Side-chain swaps in a nanobody designed against ferrochelatase

The target is ferrochelatase from Enterobacterales: MAKLYQSVWMEEGSPLMVYSRRQQQALAARLPDTPVALGMSYGSPSLASAVDDLLAQGVEHIVVLPLYPQYSCSTVAAVWDELARILAKKRAIPGISFIRDYAEHPDYIHALAASVRASFAVHGEPDLLLLSYHGIPQRYANQGDDYPQRCRDTTRELVSALGLPPERVMMTFQSRFGREPWLTPYTDETLKMLGEKGDEAYSGAVPGVCRRLSRNAGRNRRPEPGNIPRSRRQAI

The starting binder is a nanobody, numbered sequentially rather than by an antibody scheme: QLQLVESGGGLVQAGGSLRLSCTASGSFTHGGWFRQGPGKEREFVAYILSFGDSTYYADSVKGRFTISRDNAKNTLYLQMNSLKSEDTAVYYCAAQETSGYGDEVWGKGTRVTVSS

The predicted pose of the binder on its target:
Amino acid sequence: MAKLYQSVWMEEGSPLMVYSRRQQQALAARLPDTPVALGMSYGSPSLASAVDDLLAQGVEHIVVLPLYPQYSCSTVAAVWDELARILAKKRAIPGISFIRDYAEHPDYIHALAASVRASFAVHGEPDLLLLSYHGIPQRYANQGDDYPQRCRDTTRELVSALGLPPERVMMTFQSRFGREPWLTPYTDETLKMLGEKGDEAYSGAVPGVCRRLSRNAGRNRRPEPGNIPRSRRQAI
Amino acid sequence: QLQLVESGGGLVQAGGSLRLSCTASGSFTHGGWFRQGPGKEREFVAYILSFGDSTYYADSVKGRFTISRDNAKNTLYLQMNSLKSEDTAVYYCAAQETSGYGDEVWGKGTRVTVSS
């Protein structure tokens, strides 16, 4: 019954790869006259192979869609760097349109809101909606990575779409390493803090949305709907 | 952007008390205190929500520390009683702007040293 989440673990590969293939297949189905290729920053299919495949089909222009809703130098920029490396070796390069992110895109926000509302219908409206984003080192933000702002932009649009008071929503960041500071508040510390009361406040996080925004984050570390998993995936 | 300034740190003997203050440049919704001891990760100490006056404490400080706020002064307080050497740390204030949702702003910290 609750095995739908358990089926995320597929034999073919990590959950991230499965979500990325589903996204590519869904996009290709919606664009039957336009070639769509999946390229991974690590592993297969590679970004280089995706570019080569599209060029072999005679395309003259590639639209690159990194499947990260919020820009970060550690995600979207890494896609840019790899693409630049690939193209630097070619005698004939295509035109390129690079989509930086879609943190405020109405369709993305609509999908997130729908996911949250579905969870509210099942579990009731929480006292506190807890959102969890992948973290980055604070140093990156200090050096100009606007990821925290893109997360705030997504949160603002989502809260507006849900009609929630701002004070009923808390943005948190997960996944940190080493001793250097990462973006705060930390998801694990926030959940521990709320759990010490054992009351409705900590359970106010929408588990499905929180977990999907924080984990695989749906599509290579992100979700669906309301979460796009992240592996350094790219679509064209 | 919200600015936070901590004060009230210092040297105190075990069993003593200190009151930390964190003054914000404007209104904030939720806020709290965190600390980082020598060679340790930053850890949660106390937190206060803007609604229901809900307060939360780490197990290590429950019953000894009290968080409070004075919204007229845009200030968070941490009353620390029955201090132990284990409480020695840099204490940081963090708060969320009223319209910031989850973008937490941090102060520079104030040092507390508990001598035995």

Every structure and outcome described here reflects a computational prediction of the interface, not a laboratory measurement.

Step 1 makes the swap G100R in the starting binder, and the variant's interface with the target is predicted to be far weaker. Binder G100 only grazes target R152, and with arginine in its place no reliable bound arrangement emerges. A long, positive side chain might crowd the site or repel R152, or the loop may need the flexibility of glycine. The starting design remains the template, meaning the best design so far, on which the next swaps are made.

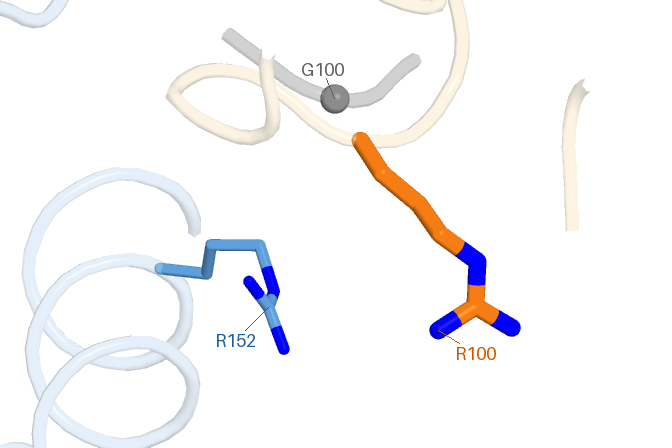
G100R is shown beside target R152, with the old side chain in gray, the new one in orange and the target in blue. Each close-up shows one of several predicted models, with close polar atoms joined by dashes; a bond that most other predictions lack is treated as absent in the text.

In step 2, S50A+Y56R+G102L, when placed in the template, shifts predicted binding very unfavorably. In the template, binder Y56 rests against target M193, L194 and K197, while binder S50 lightly touches target E167 and binder G102 skims target M171, T184 and P185. The variant cannot be placed with confidence. Putting a charge against a largely nonpolar patch is a plausible cost, but the swaps cannot be judged separately, and none is kept.

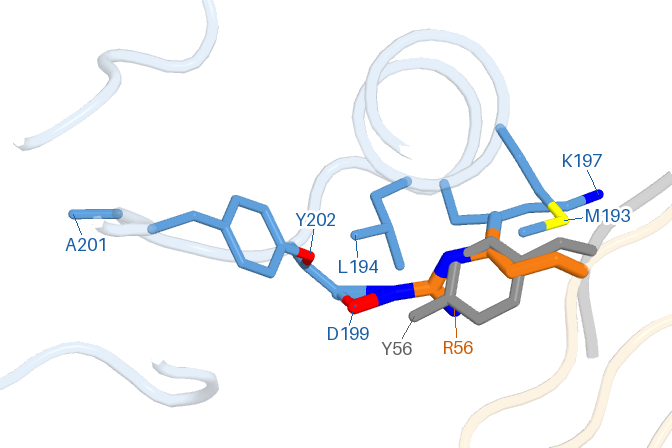
Y56R is shown with target M193, L194, K197 and nearby residues.

In step 3, G102F in the binder, when compared with the template, produces looser predicted binding. The glycine makes only marginal contact with target M171, T184 and P185, and the phenylalanine variant has no dependable pose from which to read new contacts. The position may lack room for a ring, or the loop may rely on glycine to turn. G102 stays.

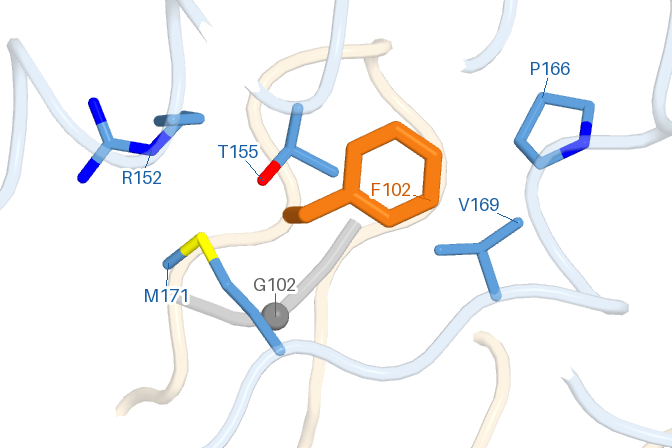
G102F is laid onto the earlier design's pose, near target R152, T155, P166, V169 and M171.

For the T29R variant of step 4, the interface is predicted to be much stronger. Binder T29 has no persistent partner, whereas R29 lies against target P166 and E167. Arginine's length probably lets it reach a surface that threonine cannot, and its charge suits the neighborhood of a glutamate, although no salt bridge is seen. The gain comes even though binder D103 stops packing against target R152 and binder E104 against target P185. T29R is carried forward in the new template.

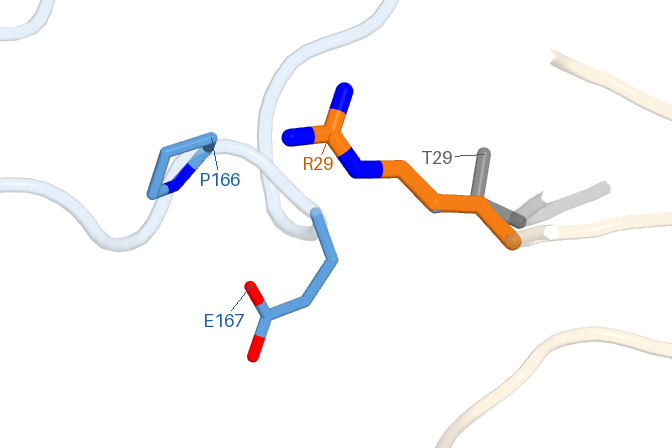
T29R is shown with target P166 and E167.

In step 5, placing F51Y in the template shifts modelled binding sharply for the worse. Binder F51 nestles against target D127, L128, E167 and R168, while tyrosine keeps only E167 and R168. The side chains differ by just a hydroxyl group, which suggests that the added length or polarity keeps the ring from settling beside the leucine. The template retains F51.

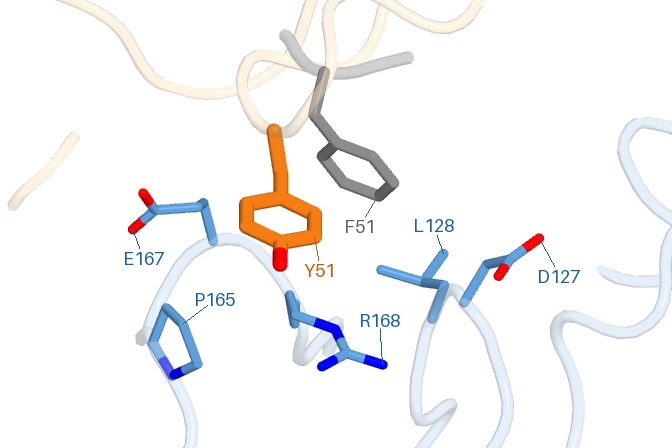
F51Y is shown among target D127, L128, P165, E167 and R168.

In step 6, G100R, now compared with the template carrying R29, produces far looser predicted binding. Binder G100 has no stable contact in this template, and the arginine variant again yields no trustworthy pose. Since there is no direct interaction to lose at this position, the cause may lie in loop shape or in the added bulk and charge. The swap is dropped.

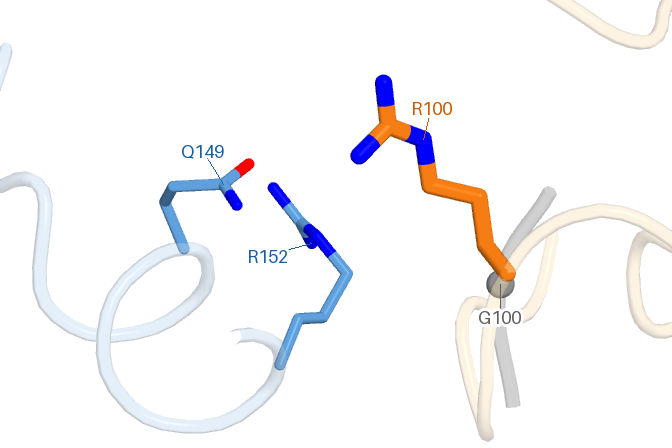
G100R is shown near target Q149 and R152.

For the S54R+Y101V+D103T variant of step 7, the interface is predicted to be stronger. Binder S54 has no lasting contact, but R54 lies against target D127 and forms a salt bridge with it. Binder Y101 spans target T155, R156, V159, P166 and M171 and shares a backbone hydrogen bond with M171. The smaller V101 keeps T155 and P166, gives up the rest, and meets target V169 and M170. At binder position 103, a salt bridge to target R152 becomes a hydrogen bond from threonine.

Elsewhere, binder E104 gains a hydrogen bond to target T184 and packing against T184 and P185. The new charge pair and a reseated loop could both contribute, but no single swap can be credited. All three enter the template.

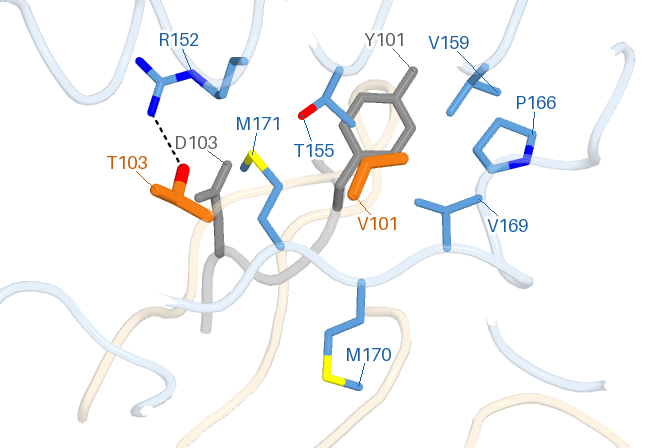
Y101V and D103T are shown with target R152, T155, V159, P166, V169, M170 and M171.

In step 8, F51Y, when placed in this updated template, moves predicted binding strongly in the unfavorable direction. Here binder F51 contacts target L128, E167 and R168, and tyrosine once more loses L128. The same loss in two backgrounds supports the inference that nonpolar contact between the ring and this leucine matters. The template is unchanged.

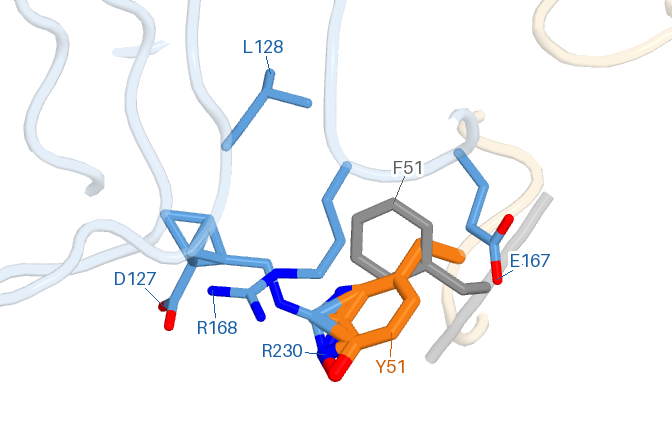
F51Y is shown with target D127, L128, E167, R168 and R230.

In step 9, Y47D+R54Y+E104V produces much looser computed binding than the template. The swaps replace binder Y47, which leans on target M193, binder R54, which pairs with target D127, and binder E104, which hydrogen bonds to target T184 and touches P185. No convincing pose is found for the variant. Aspartate is a poor partner for methionine, tyrosine cannot make the salt bridge, and a valine side chain cannot hydrogen bond, so any of them could be responsible. None is carried forward.

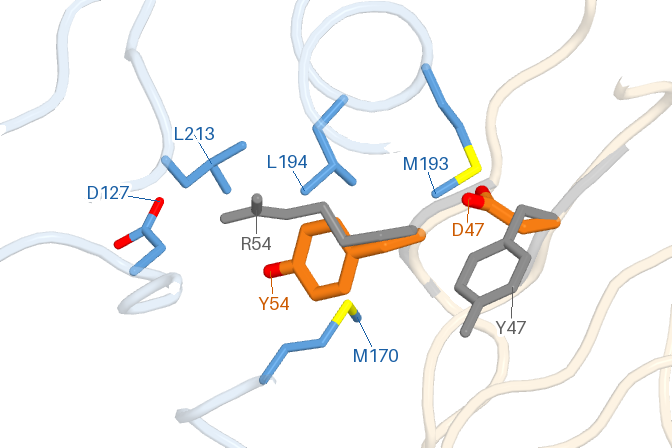
R54Y and Y47D are laid onto the earlier design's pose, with target D127, M170, M193, L194 and L213.

For the R54Y+G100Y+T103Y variant of step 10, the interface is expected to be far weaker. In the template, binder R54 bridges to target D127, binder G100 brushes target P166, and binder T103 hydrogen bonds to target R152. The variant's placement is too uncertain to assign contacts. Losing the charge pair and forcing large rings into the loop are both possible causes, and the template stands.

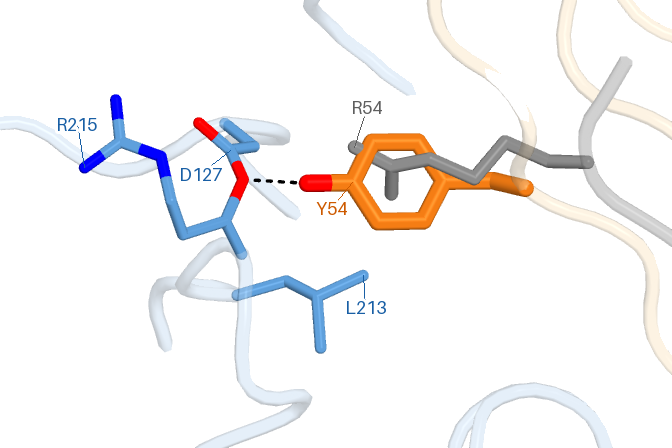
R54Y is shown with target D127, L213 and R215.

In step 11, V101I, when placed in the template, shifts predicted binding unfavorably. Like valine, the isoleucine touches target T155, P166 and V169, but it exchanges M170 for V159. Binder H30 also gains packing against target E167. The contacts alone do not clearly explain the decline, though the extra carbon may seat the loop less well against the target strand that carries M170. V101 is retained.

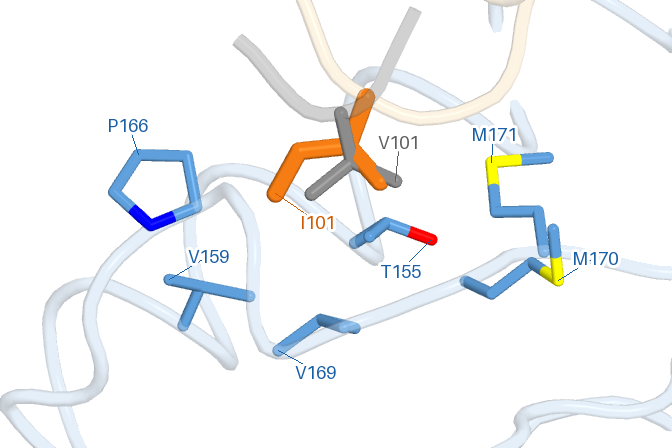
V101I is shown among target T155, V159, P166, V169, M170 and M171.

In step 12, G100I+T103D+E104L, set against the template, gives far looser modelled binding. The template's binder G100 lies just within reach of target P166, while binder T103 and E104 hydrogen bond to target R152 and T184, respectively. The variant has no well-defined pose. Aspartate at position 103 pairs with R152 in earlier templates, so the replacement of glycine or of the polar E104 seems the likelier cause, although neither is isolated here. The swaps are discarded.

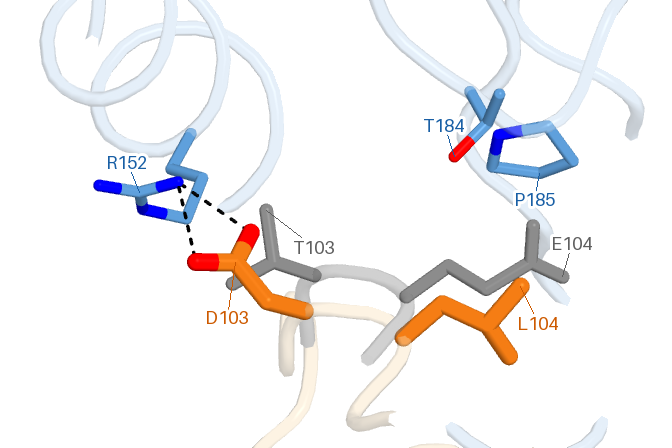
E104L and T103D are shown with target R152, T184 and P185.

For the Y56A+T103Y+E104Y variant of step 13, the computed interface is much weaker. Binder Y56 covers target M193 and L194 in the template, and alanine is probably too short to do the same. The new tyrosines also replace the binder residues that hydrogen bond to target R152 and T184. With the swaps made together and no reliable pose to inspect, their effects cannot be separated. The template stays as it is.

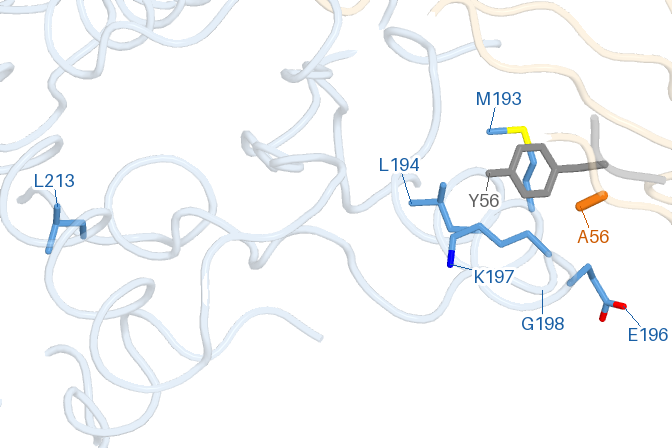
Y56A is shown with target M193, L194, E196, K197 and nearby residues.

In step 14, placing F51Y+Q96E+V101Y in the template causes a large unfavorable shift in predicted binding. Binder Y51 again lacks the contact with target L128, and binder E96 loses the hold that Q96 has on target M170. Binder Y101 also leaves M170, spreading over target T155, R156, V159, P166, V169 and M171.

The binder as a whole shifts position. Its R29 gains hydrogen bonds to the backbone of target P166 and V169 but no longer lies against E167, its H30 loses a hydrogen bond to the backbone of target E167, and its Y47 reaches target M170. The new contacts evidently do not compensate. F51Y is very damaging by itself and could account for the result, leaving the other swaps unresolved. None is kept.

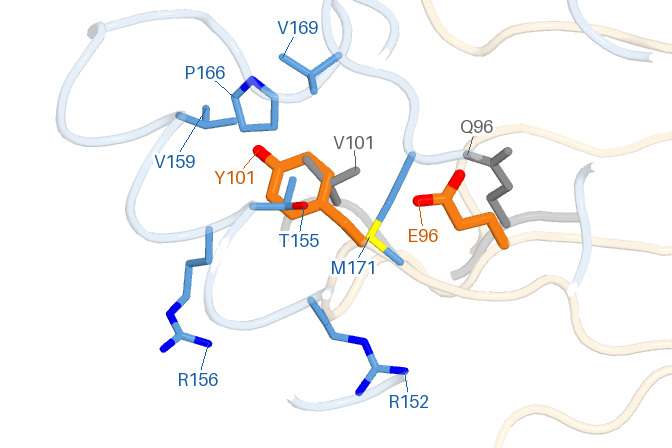
V101Y and Q96E are shown with target R152, T155, R156, V159, P166, V169 and M171.

In step 15, G100N in the binder, when compared with the template, produces far looser predicted binding. Glycine's faint contact with target P166 gives way to asparagine lying against target R152, and neighboring binder V101 loses target V169. Because a modest, neutral side chain is also so costly, charge repulsion cannot be the general explanation at this position. A need for glycine's small size or backbone freedom fits every variant tried there. G100 stays.

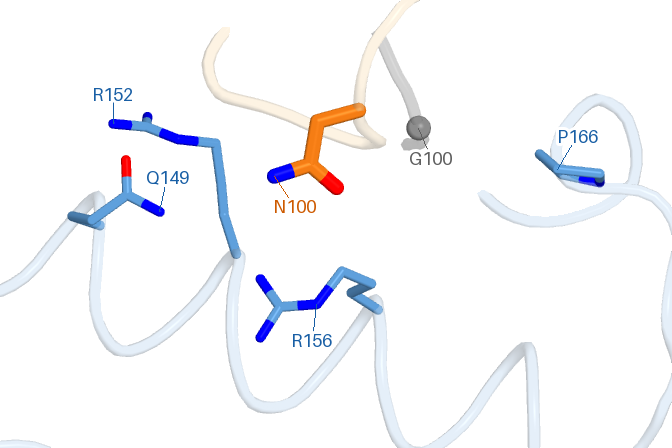
G100N is shown with target Q149, R152, R156 and P166.

The best design overall is the template from step 7, which carries T29R+S54R+Y101V+D103T. It is predicted to bind far better than the starting nanobody, with moderate confidence in the modelled interface.

Its sequence is: QLQLVESGGGLVQAGGSLRLSCTASGSFRHGGWFRQGPGKEREFVAYILSFGDRTYYADSVKGRFTISRDNAKNTLYLQMNSLKSEDTAVYYCAAQETSGVGTEVWGKGTRVTVSS

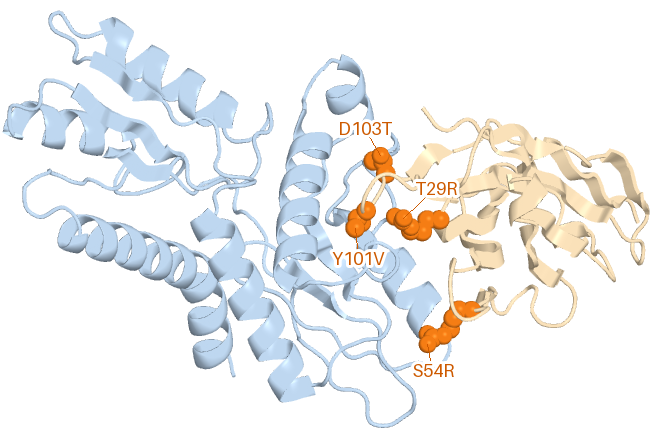
The whole final complex is shown with the target in pale blue, the binder in pale orange and the side chains that differ from the start as orange spheres.

The predictions favor a binder that engages the target loop around E167. Arginine at binder position 29, the only swap shown to help on its own, lies against that glutamate, binder H30 hydrogen bonds to its backbone, and phenylalanine at position 51 spans target L128, E167 and R168. Binder aromatics F44, Y47 and Y56 cover target M193, with Y56 also reaching L194, while binder H30, Q96 and V101 meet target M170. A compact valine at position 101 is preferred to isoleucine. It is favored as a set with arginine at 54, opposite target D127, and threonine at 103, opposite target R152. Binder E104 and W106 supply hydrogen bonds to target T184, and binder K62 pairs with target E196, whose like-charged neighbor, binder D59, remains untested.

The predictions most clearly disfavor tyrosine at binder position 51, replacement of G100 and a bulky side chain at 102. They also argue against removing the aromatic rings at 47 and 56 or replacing R54, T103 and E104, although that evidence comes only from combined swaps.